# Mutating an antibody Fv against an Asp23/Gls24 family protein

The target is an Asp23/Gls24 family envelope stress response protein from Allobranchiibius.

Target sequence: MSGQSVQVLTPGARNGPQRVEVIAQAVLATPGVQGLHAGKEHVVTYLPTRQVRGIREVEYGYDVHVVLARDCHLLLTVEAIRAAVQALAPGRVDVTVENVTARRRASSR

Starting heavy and light chains: VH: QVQLQESGPGLVKPSETLSLTCTVSGGSISDSNSFWTWIRQSPGKGLEWIGHIHPNGYANYNPSLKSRLTISIDTSKTQFSLKLSSVTAADTAIYYCVRIDNRYNEDIWGQGTMVTVSS VL: DIQMTQSPSSLSASVGDRVTITCQASQDVDYYLNWYQQKPGKAPKLLIYDADNLQTGVPSRFSGSGSGTDFTFTISSLQPEDIATYFCQHFMSFPFAFGGGTKVEIK

Modelled complex:
């Protein structure tokens, strides 16, 4: 009977997605979000081999900078982003809308 | 297909708590794009946004009602609810429950329930 | 809180007339304003979102315009089925306040 060590992965472990990457995925999956954007303040989280634009851990929470679709309800989309982040990381979530893009209309393809 | 139905007493005495439940049928209450909303309408104040709750349990309230107001969601029963304490005649209104979509997919409104605050 | 002042409170017009309703916000709401139609005995229905976008299934005789504090809702040619009360609502901040409504009747 061979003993094998069991590696317990925690948030931020190098073998799995970093917490900020999980947050980024949840923000991008939120309906109405077009993308993450570093903005004028260059909000970026740097990781060993990659970077996450538009998200930065701050004291007591996260700054999240997004681009939203023009055809979304702005404040409800911001609230949905906040809810998605808070489900993963309780605390303060400051959402900044860097831009709002025009959506292609169905007839315009 | 998704339908919303308000339920609760139509008459509430002053100083008591108004309690309403919205039952959601024909769909899920858990969609991340949906905001489960209470709106009321009275002759004196017209349409008034009361507040809403997201499926994760986070709620926002009209500041004018916030001290007396609780909105709750129960995803296992596909219901969300309103409790408004210390009611007065000013709270007499038709109460609507509404699913509001952050991408402007079709809003879904209950048919409304009349609540009268009277001795 | 941002107040919405809607004008007129009621109007009467003939079938085929152009109808114009205005809303003025007490503070800048950018384009974050919706228009609703409420027929007697029914819940409100969204017609125009984000100031000037027509909701799916809404006839093209309905339109909206404006930004900032001054908004206009237009019915280009009034039809009998357009008898209703019309409301604006902003969503710049909580609470999402409605205008007082405009009752539209056929004379």
């Amino acid at each position: 009977m061979s003993g094998q060590s069991v590696q317990v992965l925690t948030p931020g472990a190098r073998n799995g997605p970093q917490r900020v990457e999980v947050i980024a995925q949840a923000v991008l999956a939120t309906p109405g979000v077009q993308g993450l954007h570093a903005g004028k303040e260059h909000v970026v989280t740097y990781l060993p081999t990659r970077q996450v634009r538009g998200i930065r851990e701050v004291e007591y929470g996260y700054d999240v900078h997004v681009v939203l679709a023009r055809d979304c309800h702005l404040l409800l989309t911001v609230e949905a982003i906040r809810a998605a982040v808070q489900a993963l990381a309780p605390g303060r979530v400051d959402v900044t809308v860097e831009n709002v893009t025009a959506r292609r209309r169905a007839s315009s393809r | 297909q998704v339908q919303l139905q308000e339920s609760g007493p139509g008459l509430v005495k002053p100083s008591e708590t108004l309690s309403l439940t919205c039952t959601v049928s024909g769909g899920s209450i858990s969609d991340s794009n949906s905001f489960w909303t209470w709106i009321r309408q009275s002759p004196g104040k017209g349409l008034e946004w009361i507040g809403h709750i997201h499926p994760n349990g986070y709620a926002n309230y009209n500041p004018s009602l916030k001290s007396r107001l609780t909105i709750s969601i129960d995803t296992s029963k596909t219901q969300f609810s309103l409790k408004l304490s210390s009611v007065t005649a000013a709270d007499t209104a038709i109460y609507y429950c509404v699913r509001i979509d952050n991408r402007y997919n079709e809003d879904i409104w209950g048919q409304g329930t009349m609540v009268t605050v009277s001795s | 809180d941002i107040q919405m002042t809607q004008s007129p409170s009621s109007l009467s017009a003939s079938v085929g007339d152009r109808v114009t309703i205005t809303c003025q916000a007490s503070q800048d709401v950018d384009y974050y304003l919706n228009w609703y139609q409420q027929k007697p005995g029914k819940a409100p229905k969204l017609l125009i979102y984000d100031a000037d976008n027509l909701q799916t299934g809404v006839p093209s005789r309905f339109s909206g315009s404006g930004s900032g504090t001054d908004f206009t809702f237009t019915i280009s040619s009034l039809q009998p089925e357009d008898i209703a009360t019309y409301f604006c609502q902003h969503f710049m901040s909580f609470p999402f306040a409605f205008g007082g409504g405009t009752k539209v009747e056929i004379k």

All structures and binding changes here are computed predictions, and none is confirmed by measurement.

## Heavy N to A at position 102

Heavy N102, numbered sequentially along its chain, sits in CDR-H3. It hydrogen bonds to target T77 and the backbones of P31 and H73, and packs against L76 and T77. Does alanine improve the predicted fit over the starting design, our first reference?

No, predicted binding worsens. Alanine keeps only the backbone bond to H73 and the L76 contact, while neighboring heavy R103 loses its hold on target G32, D71 and C72. The asparagine amide probably anchors this stretch of the loop.

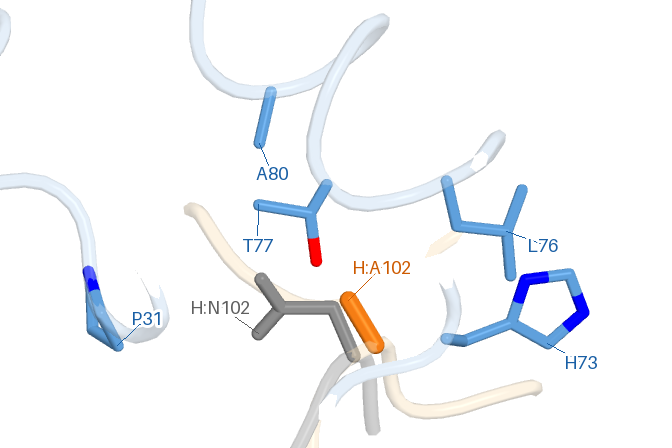
Heavy N to A at position 102 near P31, H73, L76 and T77, with the old side chain gray, the new one orange and target residues blue. In every panel, a dashed line is a polar contact in that particular model; only those that persist from model to model count as bonds in the text.

## Light N to P at 53, F to R at 91, S to A at 93 and F to L at 96

In CDR-L2, light N53 grazes target R70. In CDR-L3, F91 packs against target H73, S93 brushes L75, and F96 lies against H73, L75 and L76. Is a variant with all four mutations expected to bind worse?

Yes, far worse, and no reliable pose emerges. Losing aromatic rings around target H73 is a plausible cause, but no single mutation can be blamed.

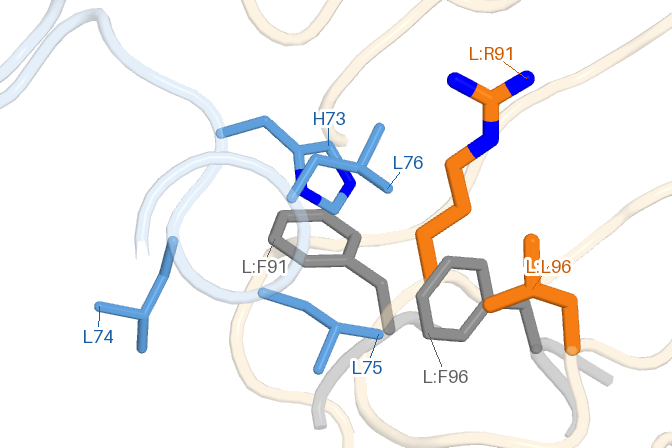
Light F to R at position 91 and F to L at position 96, with target H73, L74, L75 and L76.

## Light Y to F at position 31

Light Y31, in CDR-L1, rests against target R70. Does removing its hydroxyl improve predicted recognition?

No, it is essentially unaffected, and the reference stays. Phenylalanine still meets R70 and also touches target V100. The hydroxyl appears dispensable, and the added contact brings no clear benefit.

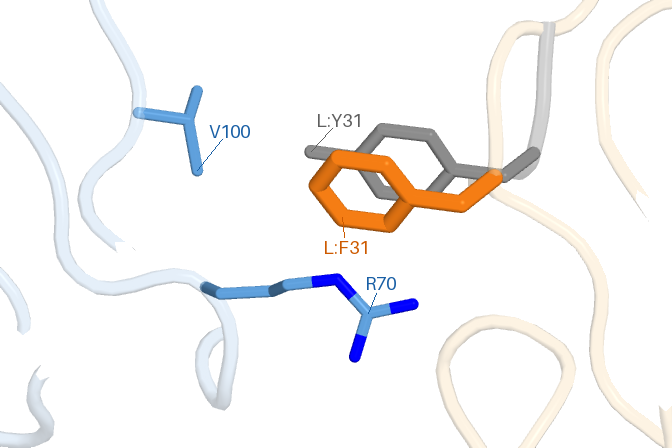
Light Y to F at position 31, with target R70 and V100.

## Light Y to F at position 32

Next door, light Y32 packs against target L74. Does phenylalanine retain, exceed or fall short of the reference's predicted binding?

It roughly retains it, so tyrosine stays. The new ring touches L74 too, as expected for a nonpolar contact that has little use for a hydroxyl.

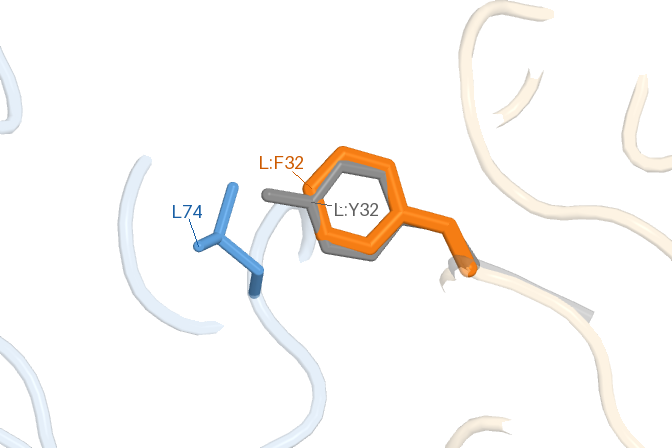
Light Y to F at position 32, with target L74.

## Light F to L at position 91

Here the only change is to light F91, which packs against target H73. Does leucine make the modelled interface more complementary?

No, predicted binding is far worse, and the complex cannot be placed with confidence. Being hydrophobic is apparently not enough. Leucine offers the histidine neither a flat ring to lie against nor a polar side chain to bond with.

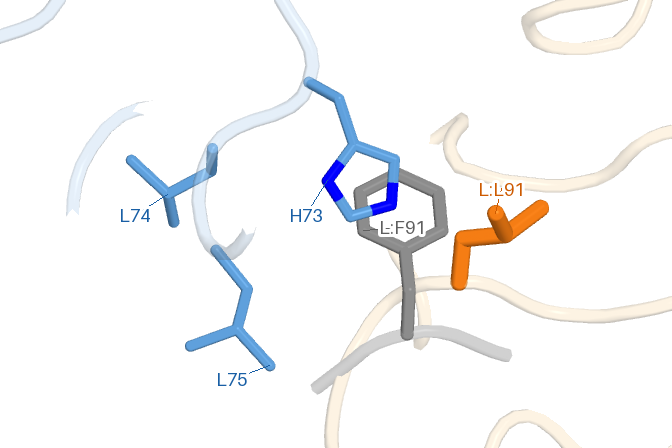
Light F to L at position 91, with target H73, L74 and L75.

## Light Y to N at position 31

This step swaps the light Y31 ring, which leans on target R70, for a small amide. Is the variant predicted to bind worse?

No, about equally, and the reference is unchanged. Asparagine hardly reaches R70. Together with the phenylalanine result, this suggests that packing from position 31 contributes little.

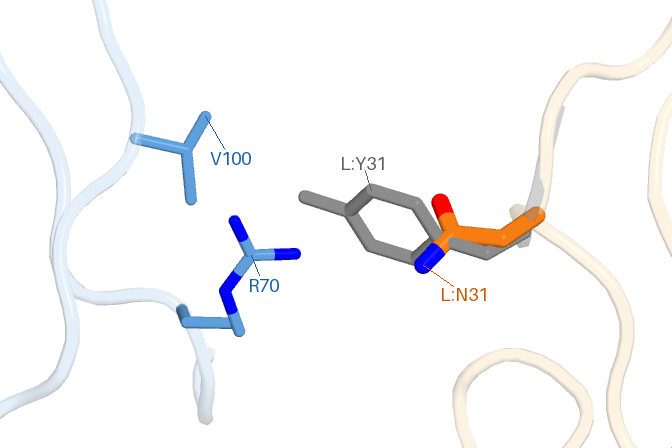
Light Y to N at position 31, with target R70 and V100.

## Heavy N to R at 60, R to S at 103 and N to H at 105, with light F to T at 91

Heavy N60, in CDR-H2, hydrogen bonds to target E79. Heavy R103 packs against target P31, G32 and C72 and forms a salt bridge with D71, but lies near the target's own R103. Heavy N105 has no stable contact, and light F91 packs against target H73. Do these mutations together improve predicted recognition?

Yes, and the variant becomes the reference. Heavy R60 forms a salt bridge with target E79, despite the positive target R82 nearby. Heavy S103 only skims D71 and C72, giving up a salt bridge but also a like-charge pairing. Heavy H105 still has no steady partner. Light T91 packs against H73 and adds hydrogen bonding to it.

The pose shifts too. Heavy H52 now bonds to target E79 and heavy N56 reaches A87, while heavy I100 eases off L76, light Y31 off R70 and light F96 off H73. Better matching of charges and polar groups may explain the gain, but the credit belongs to the set.

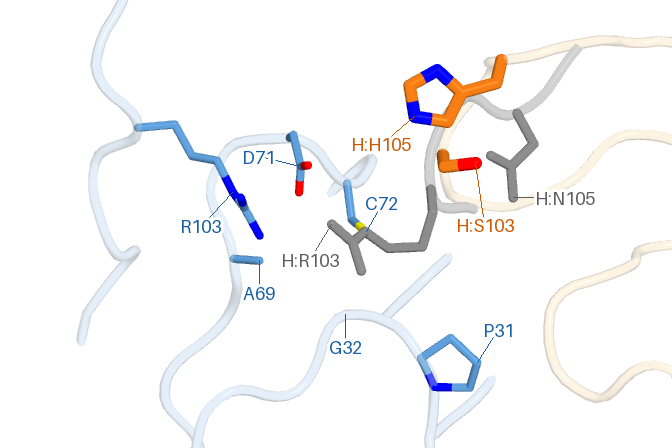
Heavy R to S at position 103 and N to H at position 105, with target P31, G32, D71, C72 and R103.

## Heavy F to V at 35 and N to Y at 102, with light F to M at 94 and F to I at 96

Heavy F35, in CDR-H1, covers target L76, E79 and A80, and heavy N102 bonds to P31, H73 and T77. Light F94 packs against target L75 and E79, and light F96 against L75 and L76. Does the combined variant match, beat or trail the reference in predicted binding?

It trails far behind and has no dependable pose. The mutations strip aromatic rings from the target helix and put a bulky ring where an amide bonded. Any of these changes could be responsible.

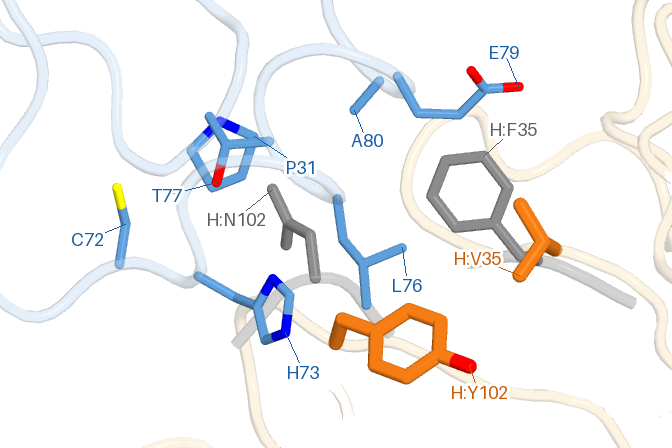
Heavy N to Y at position 102 and F to V at position 35, with target P31, H73, L76, T77, E79 and A80.

## Heavy I to L at position 100

In the reference, heavy I100 of CDR-H3 makes only glancing contact with target L76. Does its isomer leucine improve the predicted fit?

Yes, predicted binding improves, and this is the new reference. Leucine packs against L76, perhaps because it branches farther from the backbone. The pose adjusts: heavy N102 gains a backbone hydrogen bond with target T77, and light Y31 and D50 re-engage R70. Some packing on target E79 and A87 is lost.

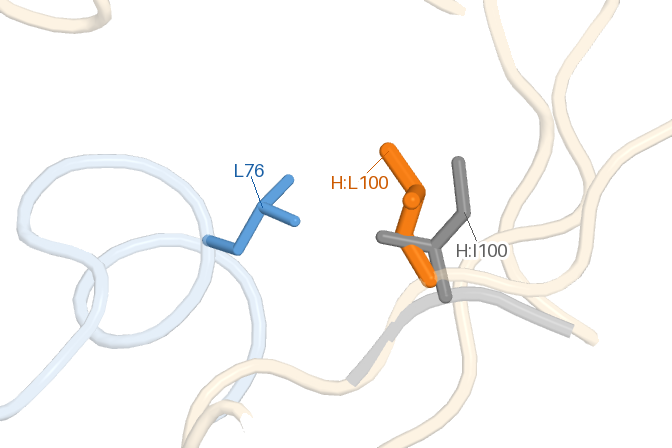
Heavy I to L at position 100, with target L76.

## Light Y to L at position 32

Light Y32 still lies against target L74. Is a leucine variant, with no ring here, expected to bind worse?

No, about the same, so tyrosine remains. Leucine scarcely touches L74, suggesting that close packing at this spot is optional.

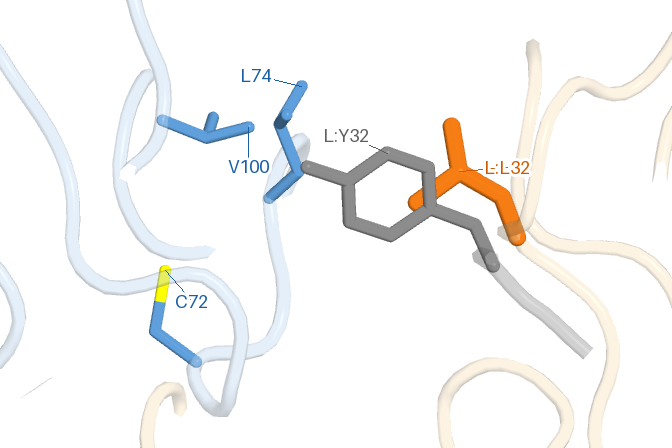
Light Y to L at position 32, with target C72, L74 and V100.

## Light F to P at position 94

Light F94 packs against target L75 from CDR-L3. Does proline improve predicted recognition?

No, it is far worse, with no trustworthy pose. Proline removes a large nonpolar surface and constrains the backbone, so lost packing, a distorted loop or both could be at work.

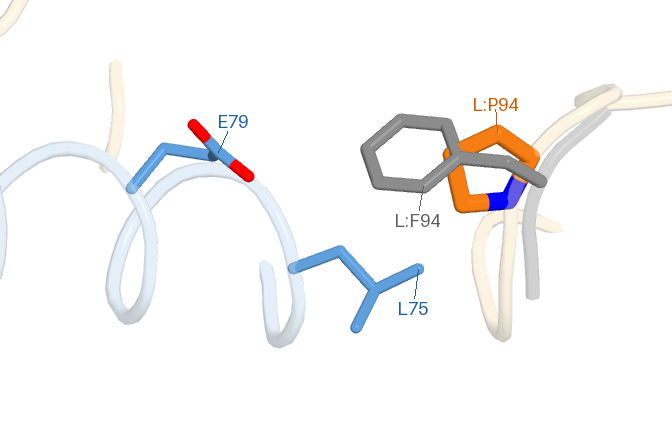
Light F to P at position 94, with the variant laid onto the reference pose beside target L75 and E79.

## Heavy N to L at position 33

Heavy N33, in CDR-H1, rests against target P31. Does the similarly sized but nonpolar leucine retain, exceed or fall short of the reference's predicted binding?

It falls far short, and the model finds no convincing pose. The P31 contact alone does not explain this. Asparagine may help shape its own loop.

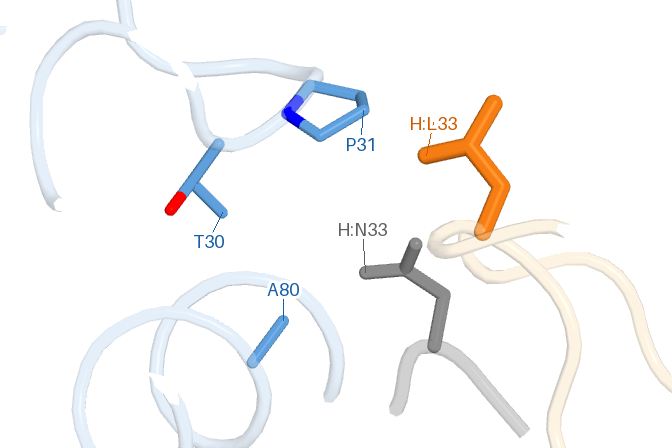
Heavy N to L at position 33, with target T30, P31 and A80.

## Light M to W at position 92

Light M92, in CDR-L3, just brushes target L74 and L75. Does the larger tryptophan improve complementarity in the model?

No, predicted binding worsens, and methionine stays. Tryptophan does pack against L74, but heavy H105 displaces heavy Y104 at target C72 and H73, and light Y31 leaves R70. The extra bulk seems to disturb more than it adds.

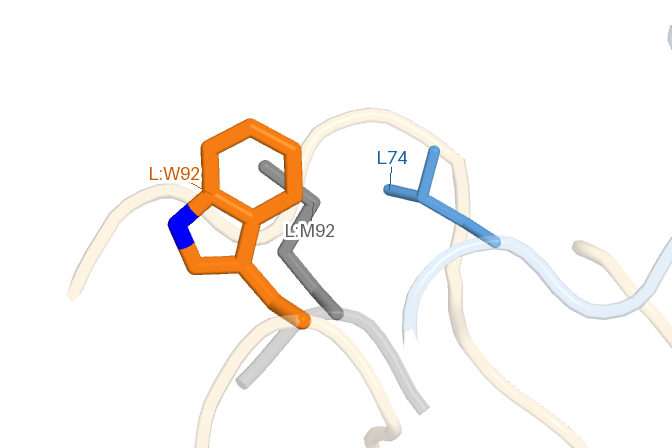
Light M to W at position 92, with target L74.

## Heavy F to Y at position 35

Heavy F35 sits against target L76, E79 and A80. Is tyrosine, which adds only a hydroxyl, predicted to bind worse?

Yes, far worse, and no pose can be assigned with confidence. The ring probably fills a snug site where a hydroxyl would clash or be buried without a partner. A swap that is neutral at light positions 31 and 32 is costly in the other direction here.

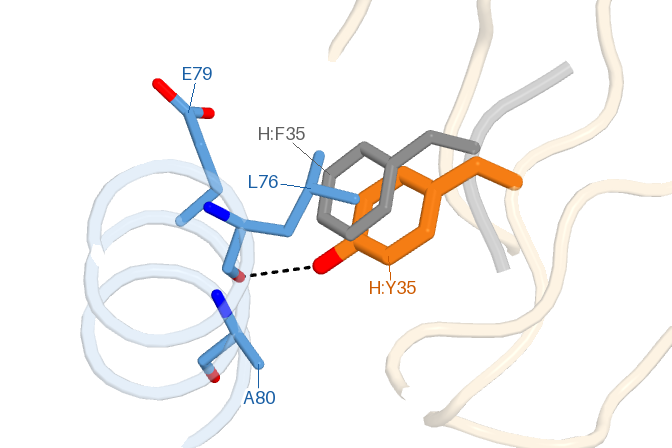
Heavy F to Y at position 35, with target L76, E79 and A80.

## Light D to N at position 50

Light D50, in CDR-L2, makes a backbone hydrogen bond with target R70, though its initial salt bridge to that residue is gone. Does neutral asparagine improve predicted recognition?

Yes, and the mutation is kept. N50 hydrogen bonds to the backbones of target R70 and C72. Unlike a carboxylate, its amide can donate to backbone carbonyls, and shedding a negative charge near target D71 may also help.

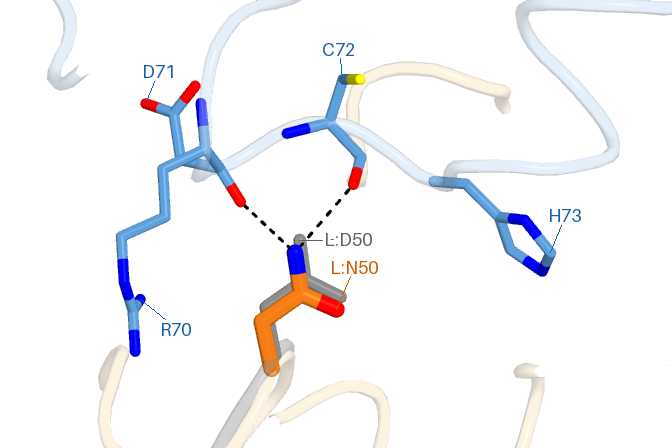
Light D to N at position 50, with target R70, D71, C72 and H73.

## The resulting design

The best design carries heavy R60, L100, S103 and H105 with light N50 and T91. It is predicted to bind far better than the start, with a confidently modelled interface.

Final sequence: VH: QVQLQESGPGLVKPSETLSLTCTVSGGSISDSNSFWTWIRQSPGKGLEWIGHIHPNGYARYNPSLKSRLTISIDTSKTQFSLKLSSVTAADTAIYYCVRLDNSYHEDIWGQGTMVTVSS VL: DIQMTQSPSSLSASVGDRVTITCQASQDVDYYLNWYQQKPGKAPKLLIYNADNLQTGVPSRFSGSGSGTDFTFTISSLQPEDIATYFCQHTMSFPFAFGGGTKVEIK

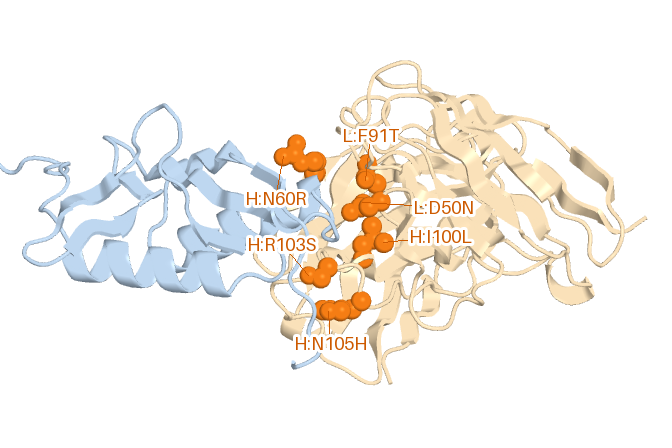
The whole final complex, with the target pale blue, the binder pale orange and the side chains that differ from the start as orange spheres.

## What this target wants

On the target helix around L75, L76 and A80, the predictions favor closely fitted nonpolar side chains: phenylalanine at heavy 35 and light 94, and leucine at heavy 100. Light F96 also packs here, though it is never changed alone.

Around that patch, they favor small polar groups. Heavy N102 ties together target P31, H73 and T77, light N50 bonds to the backbone at R70 and C72, and heavy 33 prefers asparagine to leucine beside P31. Heavy R60 opposite E79, heavy S103 beside P31 and light T91 against H73 are supported only as part of a group.

Light 31 and 32 tolerate the substitutions tried. The predictions argue against a hydroxyl on heavy F35, alanine at heavy 102, leucine at light 91, tryptophan at light 92 and proline at light 94.